The target is isoform 2 of nucleoredoxin.

Target sequence: MQELRNSLKLWNKYRISNIPSLIFLDATTGKVVCRNGLLVIRDDPEGLEFPWGPKPFREVIAGPLLRNNGQSLESSSLEGSHVGVYFSAHWCPPCRSLTRVLVESYRKIKEAGQNFEIIFVSADRSEESFKQYFSEMPWLAVPYTDEARRSRLNRLYGIQGRRSRPRLRVAPGNLLT

Starting minibinder: DLASLFPYRAIFYNKDGIPWEMGGAVTPILSNDLQKLKDLARREIKRDEEVSRIAVYDKKDRLMFTVRKPKSQ

Predicted structure:
Amino acid sequence: MQELRNSLKLWNKYRISNIPSLIFLDATTGKVVCRNGLLVIRDDPEGLEFPWGPKPFREVIAGPLLRNNGQSLESSSLEGSHVGVYFSAHWCPPCRSLTRVLVESYRKIKEAGQNFEIIFVSADRSEESFKQYFSEMPWLAVPYTDEARRSRLNRLYGIQGRRSRPRLRVAPGNLLT
Amino acid sequence: DLASLFPYRAIFYNKDGIPWEMGGAVTPILSNDLQKLKDLARREIKRDEEVSRIAVYDKKDRLMFTVRKPKSQ
Repeated sequence: MQELRNSLKLWNKYRISNIPSLIFLDATTGKVVCRNGLLVIRDDPEGLEFPWGPKPFREVIAGPLLRNNGQSLESSSLEGSHVGVYFSAHWCPPCRSLTRVLVESYRKIKEAGQNFEIIFVSADRSEESFKQYFSEMPWLAVPYTDEARRSRLNRLYGIQGRRSRPRLRVAPGNLLT
Repeated sequence: DLASLFPYRAIFYNKDGIPWEMGGAVTPILSNDLQKLKDLARREIKRDEEVSRIAVYDKKDRLMFTVRKPKSQ
């Protein structure tokens, strides 16, 4: 009876719903930093992103970004802005449709003086397709040749349900209001 | 909750009747305005030869609207 009650306390405390389960905690504070440890090890078996847990967006996006005119700017220039990360590809028809709508909304938001930016992260299969698609976008992009940063952003914030922080998401439906 | 703010979603289907995906996930367009999604669907079905159908569902997965590409025959 006592062992079951103790087990249920631990399951509730750490929000464990299945076994086997792996969670990572900060040893000093006792706080949970990662609840999906088995998934994280599966996806990062060499520990390249260790320590696993929340990372500031400024670290994940750090580096040069492109304007659609070919000029660069440093990601640090965006501190204080609301930033959306837009995962898209020209070969994807719903992506092309959303991009057209997003361009209209972006222009209206910028004309209203809002401190807002979008960063395109391409899933195109060639740099030429990336350049063609990006030419339709008035915002910023991660350079196509920066494969490491594009891959890292996809792992941490990509569509497959790895949830970005609220300020880091592109919310597709927000742009049809 | 995103679904409570944007209860409608448009799903694009490829020539084989399978939803278009990116990164292994279905790529919906979300909205709180059903008529805007209907208008988008009617416009976009004409633009893209690789899309066979666009269907709009509500948050309870009820089909609200669909448009199909006309057959060439």

All structures and outcomes here are computed rather than measured, so every effect on binding is a prediction.

Round 1 tests Glu44→Arg in the binder's first helix, where the glutamate rests against target Ser97, hydrogen-bonds to it and forms a salt bridge with target Arg100. The modelled interface deteriorates sharply, and the starting design remains the parent. The variant cannot be placed reliably on the target, plausibly because an attraction to Arg100 has become a repulsion.

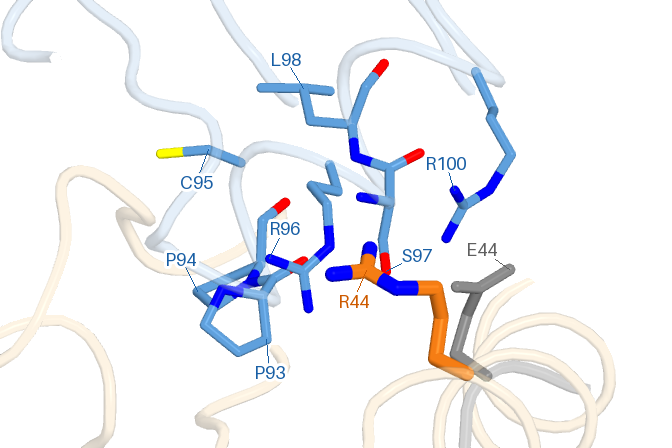
Glu44→Arg, overlaid on the parent's pose near target Arg96, Ser97 and Arg100, with the old side chain gray, the new one orange and target residues blue. Only one of the repeated predictions is pictured each time, with dashes for its possible hydrogen bonds; only those that persist from model to model count as bonds in the text.

Round 2 makes Pro28→Ala at a binder loop position with no consistent target contact. The edit is predicted to be advantageous and is carried forward. Ala28 only grazes target Arg169 and Asn174, but the binder repositions: its Trp20 gains target Trp91, while its Met22 leaves target Phe87 and Cys95. Removing proline's backbone constraint may let the loop settle more favorably.

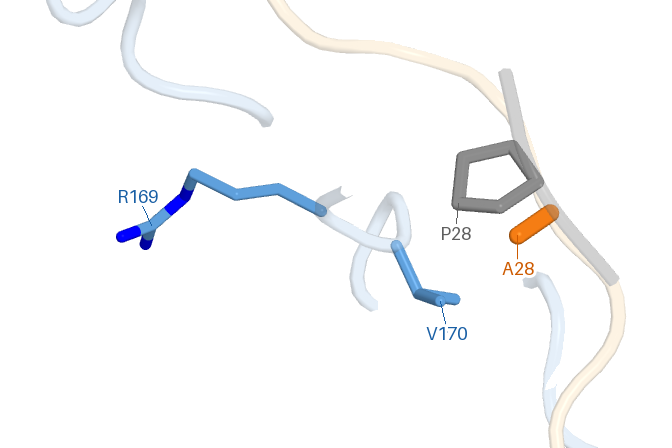
Pro28→Ala, with target Arg169 and Val170.

In round 3, Thr27→Val alters the neighboring loop residue, which lies against target Cys92 and Pro94. The modelled interface improves, making this variant the parent. Valine keeps the same partners in an adjusted pose. It resembles threonine in shape but has a methyl in place of the hydroxyl, which probably suits this nonpolar patch better.

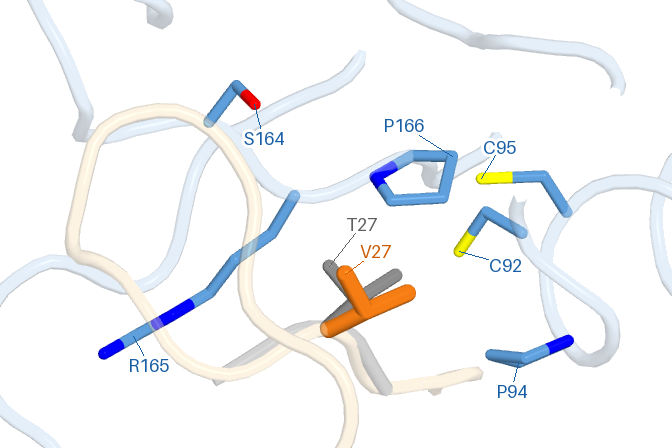
Thr27→Val near target Cys92, Pro94 and Cys95, with the earlier binder overlaid on the new pose.

Round 4 combines Leu2→Met + Ala10→Met + Arg47→Ile. Binder Leu2, in a loop, and Ala10, in the first strand, have no persistent target partners, while helical Arg47 presses against the like-charged target Arg100. The combination is predicted to be advantageous, and all three edits enter the parent. Neither methionine engages the target steadily, Ile47 lies against Arg100, and a change of pose brings binder Leu40 onto target Val101. Relief of charge repulsion is a reasonable explanation, but no edit is tested alone.

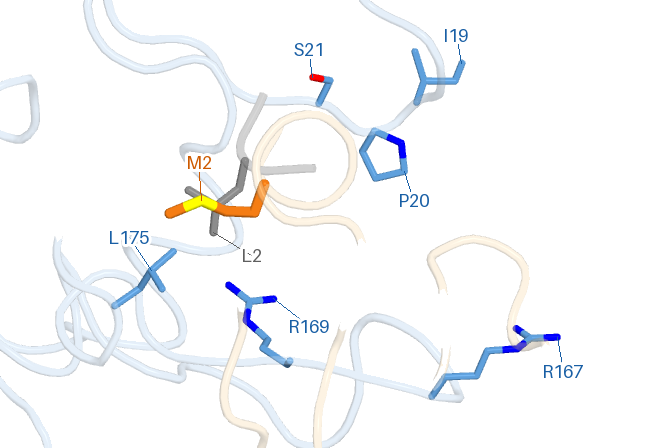
Leu2→Met, with target Ile19, Pro20, Arg167, Arg169 and Leu175.

Round 5 returns to the binder loop with Val27→Glu, replacing the side chain that covers target Cys92 and Pro94. The modelled interface deteriorates, so valine stays. Glu27 retains Cys92 but loses Pro94, while binder Lys36 meets target Leu176 in the altered pose. Together with round 3, this suggests that the site prefers a nonpolar group to either a hydroxyl or a charge.

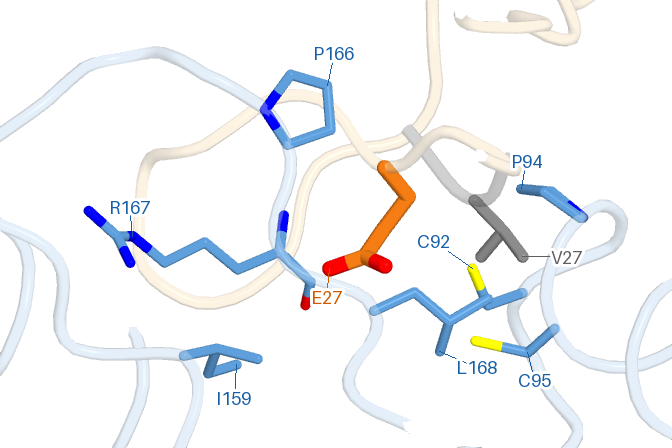
Val27→Glu, with target Cys92, Pro94, Cys95 and Ile159.

Round 6 introduces Asp61→Tyr at a binder loop residue lacking any regular target contact. The edit is predicted to be tolerated, with no clear gain, and is not retained. Tyr61 reaches target Leu168, but this added contact may be too peripheral to matter.

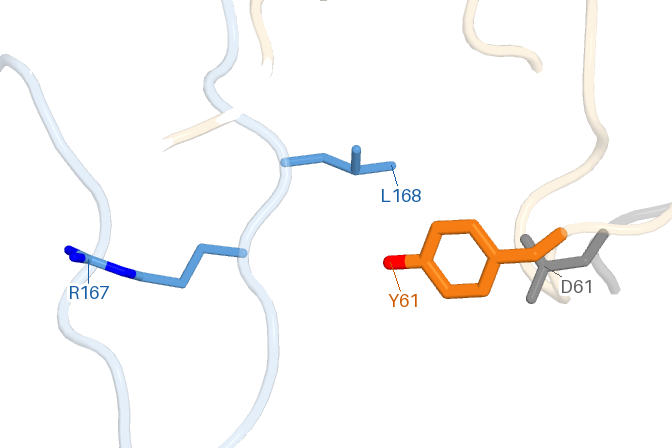
Asp61→Tyr, with target Arg167 and Leu168.

Round 7 tests Phe6→Leu near the binder's amino terminus. This loop residue touches target Asn174 in the starting design but has no stable partner in the parent. The modelled interface fares about the same, and Phe6 is kept. The pose moves, yet leucine likewise finds no lasting contact, suggesting that an aromatic ring is not required here.

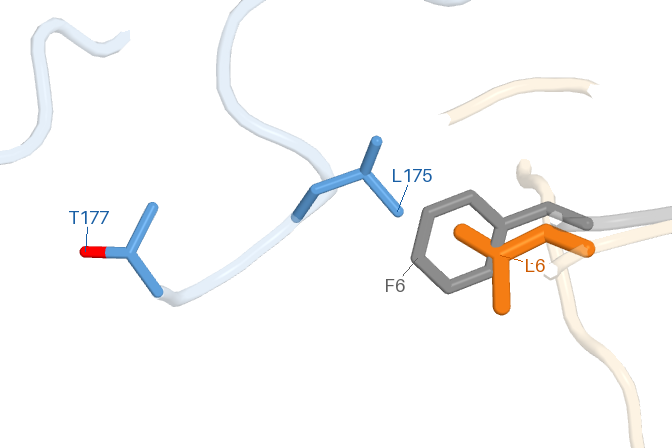
Phe6→Leu, with target Leu175 and Thr177.

In round 8, Glu44→Val replaces the helical glutamate that hydrogen-bonds to target Ser97 and pairs with target Arg100. This is predicted to be severely damaging, and the parent stands. The binder shifts, leaving Val44 without a steady partner. Since both a positive and a neutral replacement do badly, loss of the carboxylate is the likely common cause, beyond any repulsion in round 1.

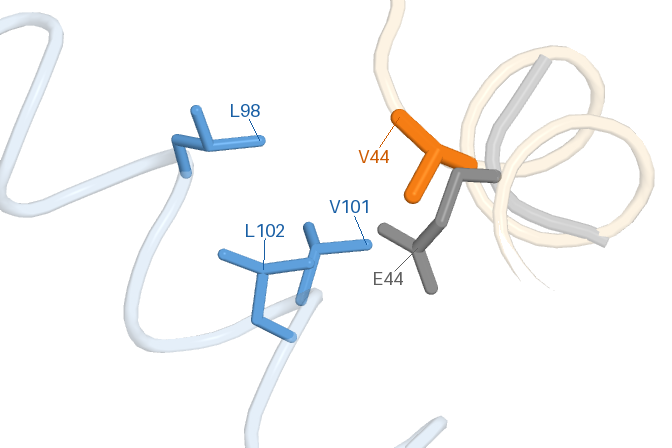
Glu44→Val near target Leu98, Val101 and Leu102, with the parent overlaid on the new pose.

Round 9 tries Phe6→Val, again at the loop position that makes no sustained target contact in the parent. The modelled interface deteriorates greatly, and the edit is dropped. No dependable bound arrangement emerges, a result the parent's contacts do not explain. Given that leucine is tolerated, the shorter, β-branched valine may disturb the binder's own packing or loop shape.

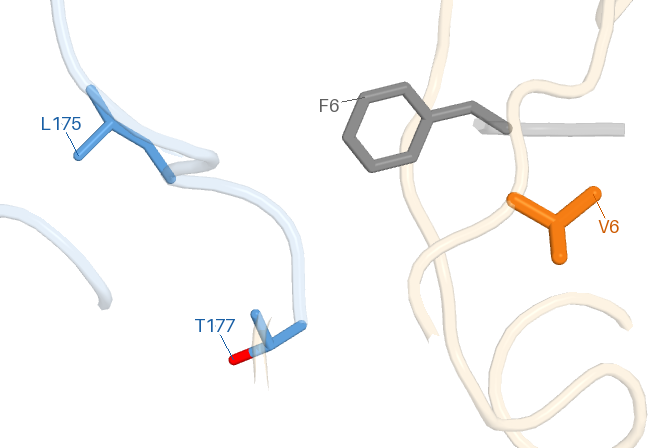
Phe6→Val, with target Leu175 and Thr177.

Round 10 places Arg9→Met in the binder's first strand, where arginine brushes target Leu168. The edit is predicted to be damaging and is discarded. Met9 settles against target Arg167 as the binder moves. Removing a positive charge near a target arginine might be expected to help, and the contacts give no clear reason why it does not.

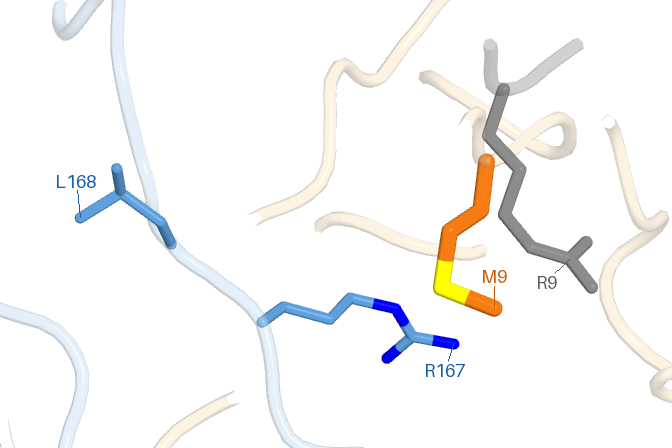
Arg9→Met, with target Arg167 and Leu168.

Round 11 changes one binder loop through Gly23→Met + Ala25→Glu + Val26→Ile. Gly23 skims target Ile159 and Gln160, Ala25 rests on Ile159, and Val26 lightly touches target Arg167 and Leu168. The set is predicted to be highly damaging, and none of it is kept. Met23 and Glu25 hold no contacts, while Ile26 meets target Leu98 and binder Leu30 meets target Val101 in a displaced pose. Binder Trp20 loses target Cys92, and binder Met22 loses target Trp91 and Ala123. Added bulk or charge may unseat the loop, although the responsible edit cannot be identified.

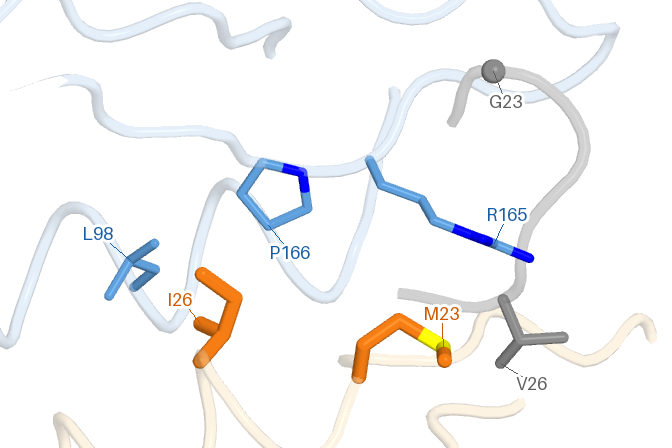
Gly23→Met + Val26→Ile near target Leu98, Arg165 and Pro166, with the parent overlaid on the new pose.

In round 12, Glu50→Gln neutralizes a binder loop residue in marginal contact with target Pro93 and Arg96. Predicted binding is essentially unchanged, and the parent is retained. Gln50 has no regular partner, so the charge at this position appears to contribute little.

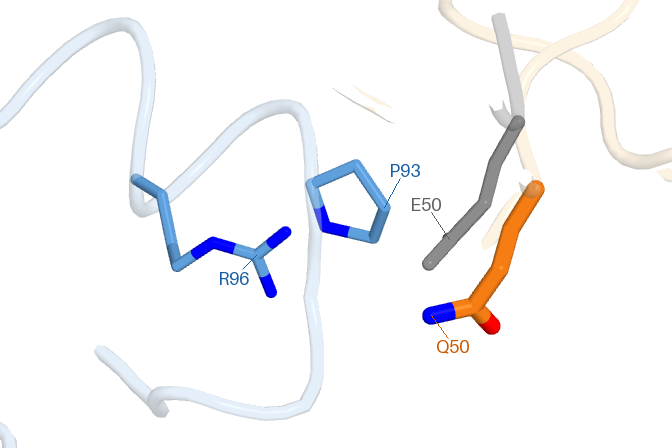
Glu50→Gln, with target Pro93 and Arg96.

Round 13 combines Arg9→Asp + Val26→Trp + Asp61→Tyr. In the parent, Arg9 grazes target Leu168, Val26 grazes target Arg167 and Leu168, and Asp61 has no consistent contact. The modelled interface deteriorates, and the edits are set aside. Trp26 and Tyr61 both lie against Arg167, Asp9 is disengaged, and binder Ile29 gains target Pro94 as the pose changes. Because Tyr61 alone is tolerated and Met9 is damaging, losing Arg9 is a plausible cause, but Trp26 or the combination could also be responsible.

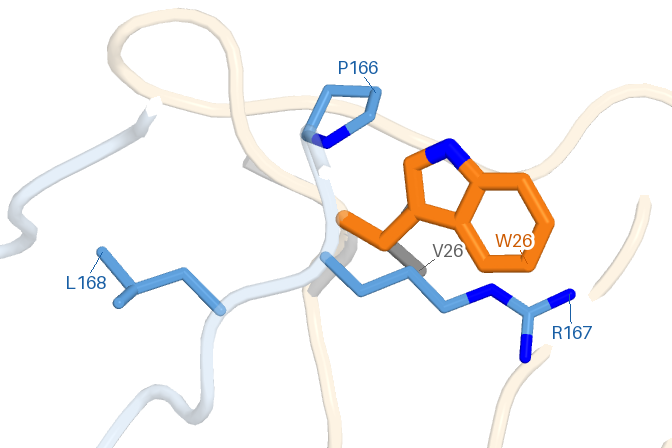
Val26→Trp, with target Pro166, Arg167 and Leu168.

Round 14 makes Ile29→Ser in the binder's second strand, where isoleucine sits against target Leu98. The modelled interface deteriorates markedly, so Ile29 remains. Serine makes no lasting contact, and in the new pose binder Trp20 loses target Trp91 and Cys92 while binder Met22 loses target Ala123. The hydrophobic isoleucine probably helps hold the preceding loop in register with the target.

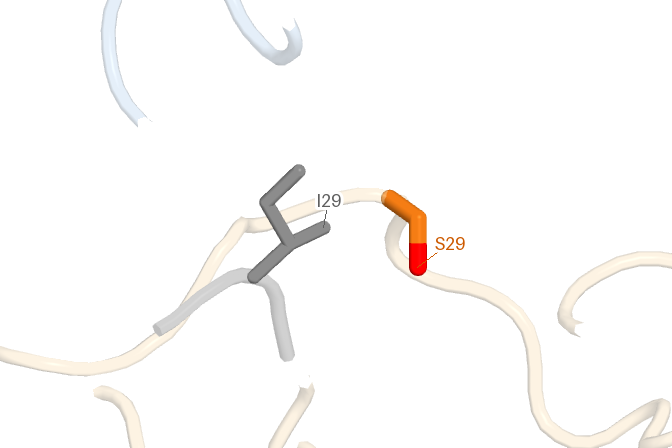
Ile29→Ser, with the parent overlaid on the new pose and no target residue near enough to draw.

Round 15 tests Gly24→Tyr at a binder loop position that just reaches target Arg162 and Arg163. The substitution is predicted to be damaging and is not adopted. The binder moves, and the large ring makes only glancing contact with target Pro166. The loop may depend on glycine's small size or backbone freedom.

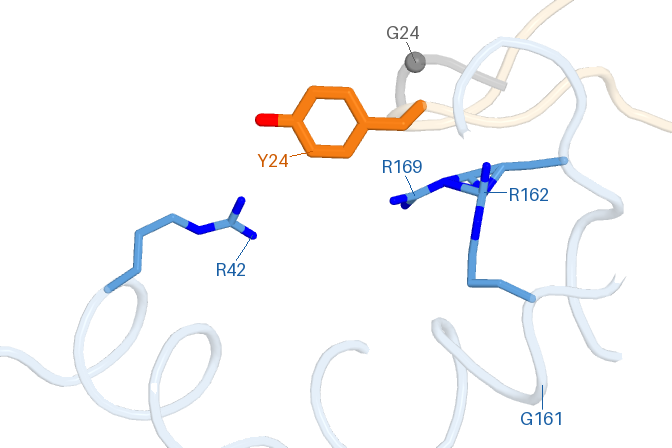
Gly24→Tyr, with target Arg42, Gly161, Arg162 and Arg169.

In round 16, Met22→Glu replaces a binder loop side chain nestled against target Ser88, Trp91 and Ala123. The predicted damage is large, and methionine is kept. Glu22 retains only a faint touch on Trp91, and the accompanying shift separates binder Ile29 from target Leu98 and binder Ile47 from target Arg100. A carboxylate is likely too costly to strip of water against this uncharged, largely nonpolar surface.

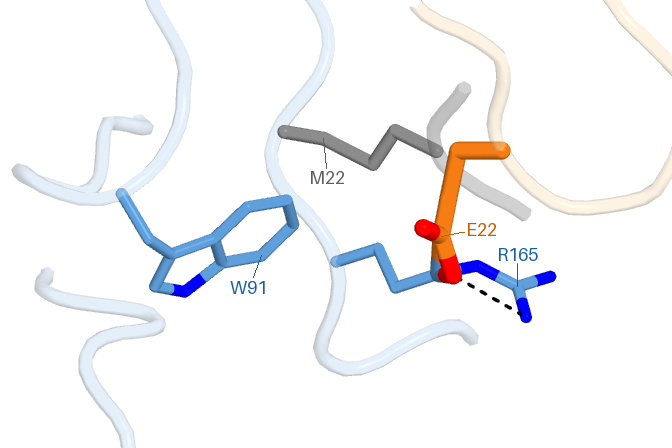
Met22→Glu near target Trp91 and Arg165, with the parent overlaid on the new pose.

Round 17 introduces Arg43→His in the binder's first helix, where arginine forms a salt bridge with target Glu104. The edit is predicted to be tolerated but offers no advantage, leaving the parent in place. His43 has no steady partner, and the pose changes enough to break binder Glu44's hydrogen bond to target Ser97 and binder Ile47's contact with target Arg100. These interactions therefore seem dispensable, which points to the salt bridge with Arg100 as the more important role of Glu44.

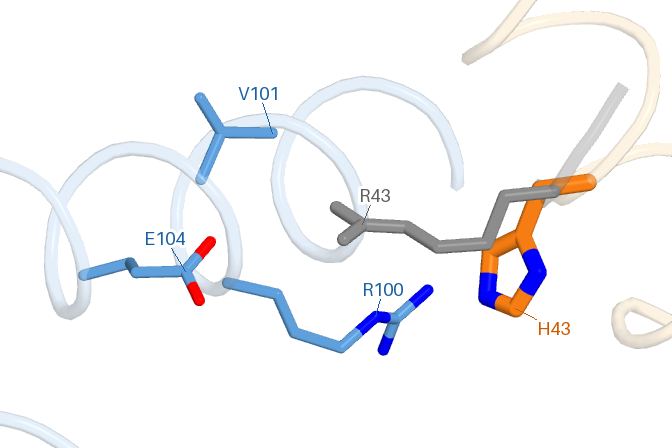
Arg43→His, with target Arg100, Val101 and Glu104.

Round 18 tests Trp20→Phe in the binder loop, where the indole spans target Trp91, Cys92, Pro93 and Pro94. The modelled interface deteriorates, and tryptophan stays. In a shifted pose, Phe20 keeps the prolines but no longer reaches Trp91 or Cys92. The smaller ring apparently cannot cover the whole patch.

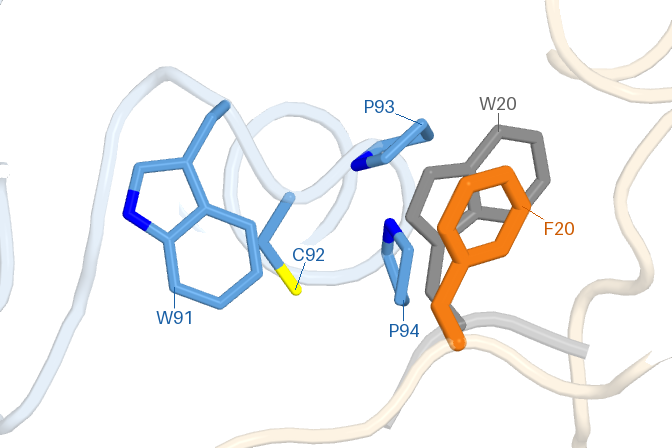
Trp20→Phe, with target Trp91, Cys92, Pro93 and Pro94.

The best design overall is the parent established in round 4, carrying Leu2→Met + Ala10→Met + Thr27→Val + Pro28→Ala + Arg47→Ile. Its interface is modelled with confidence and is predicted to be far better than that of the starting design.

Final sequence: DMASLFPYRMIFYNKDGIPWEMGGAVVAILSNDLQKLKDLARREIKIDEEVSRIAVYDKKDRLMFTVRKPKSQ

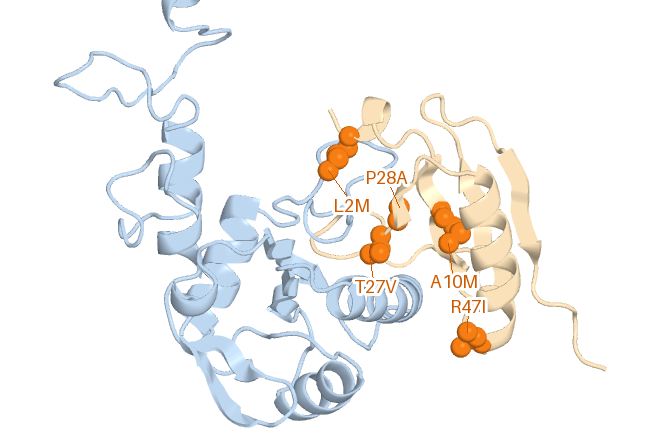
The whole final complex, with the target pale blue, the binder pale orange and side chains that differ from the start as orange spheres.

The predictions favor a binder that covers the target's Trp91–Pro94 segment and its surroundings with nonpolar side chains. On the binder, this means a broad aromatic ring at position 20, with tryptophan preferred to phenylalanine, and methionine at 22 against target Ser88, Trp91 and Ala123. Valine suits position 27 over target Cys92 and Pro94, isoleucine suits 29 against target Leu98, and alanine is preferred to proline between them. Binder Phe12, Leu40 and Val51 extend the nonpolar contact, although none is tested by an edit.

Along the adjoining target helix, the models favor complementary charge, above all binder Glu44 paired with target Arg100. Binder Asp48 makes an untested salt bridge to target Arg96, and an uncharged residue at binder position 47 is supported only as part of a combined edit. The charges of binder Arg43 and Glu50 appear optional.

The predictions argue against placing a carboxylate at binder position 22 or 27, removing the one at 44, or reducing Ile29 to a small polar residue. They also favor keeping glycine at 24 and, less certainly, small residues beside it. Even binder positions with little target contact call for care: Arg9 is best retained, and position 6 accepts phenylalanine or leucine but not valine.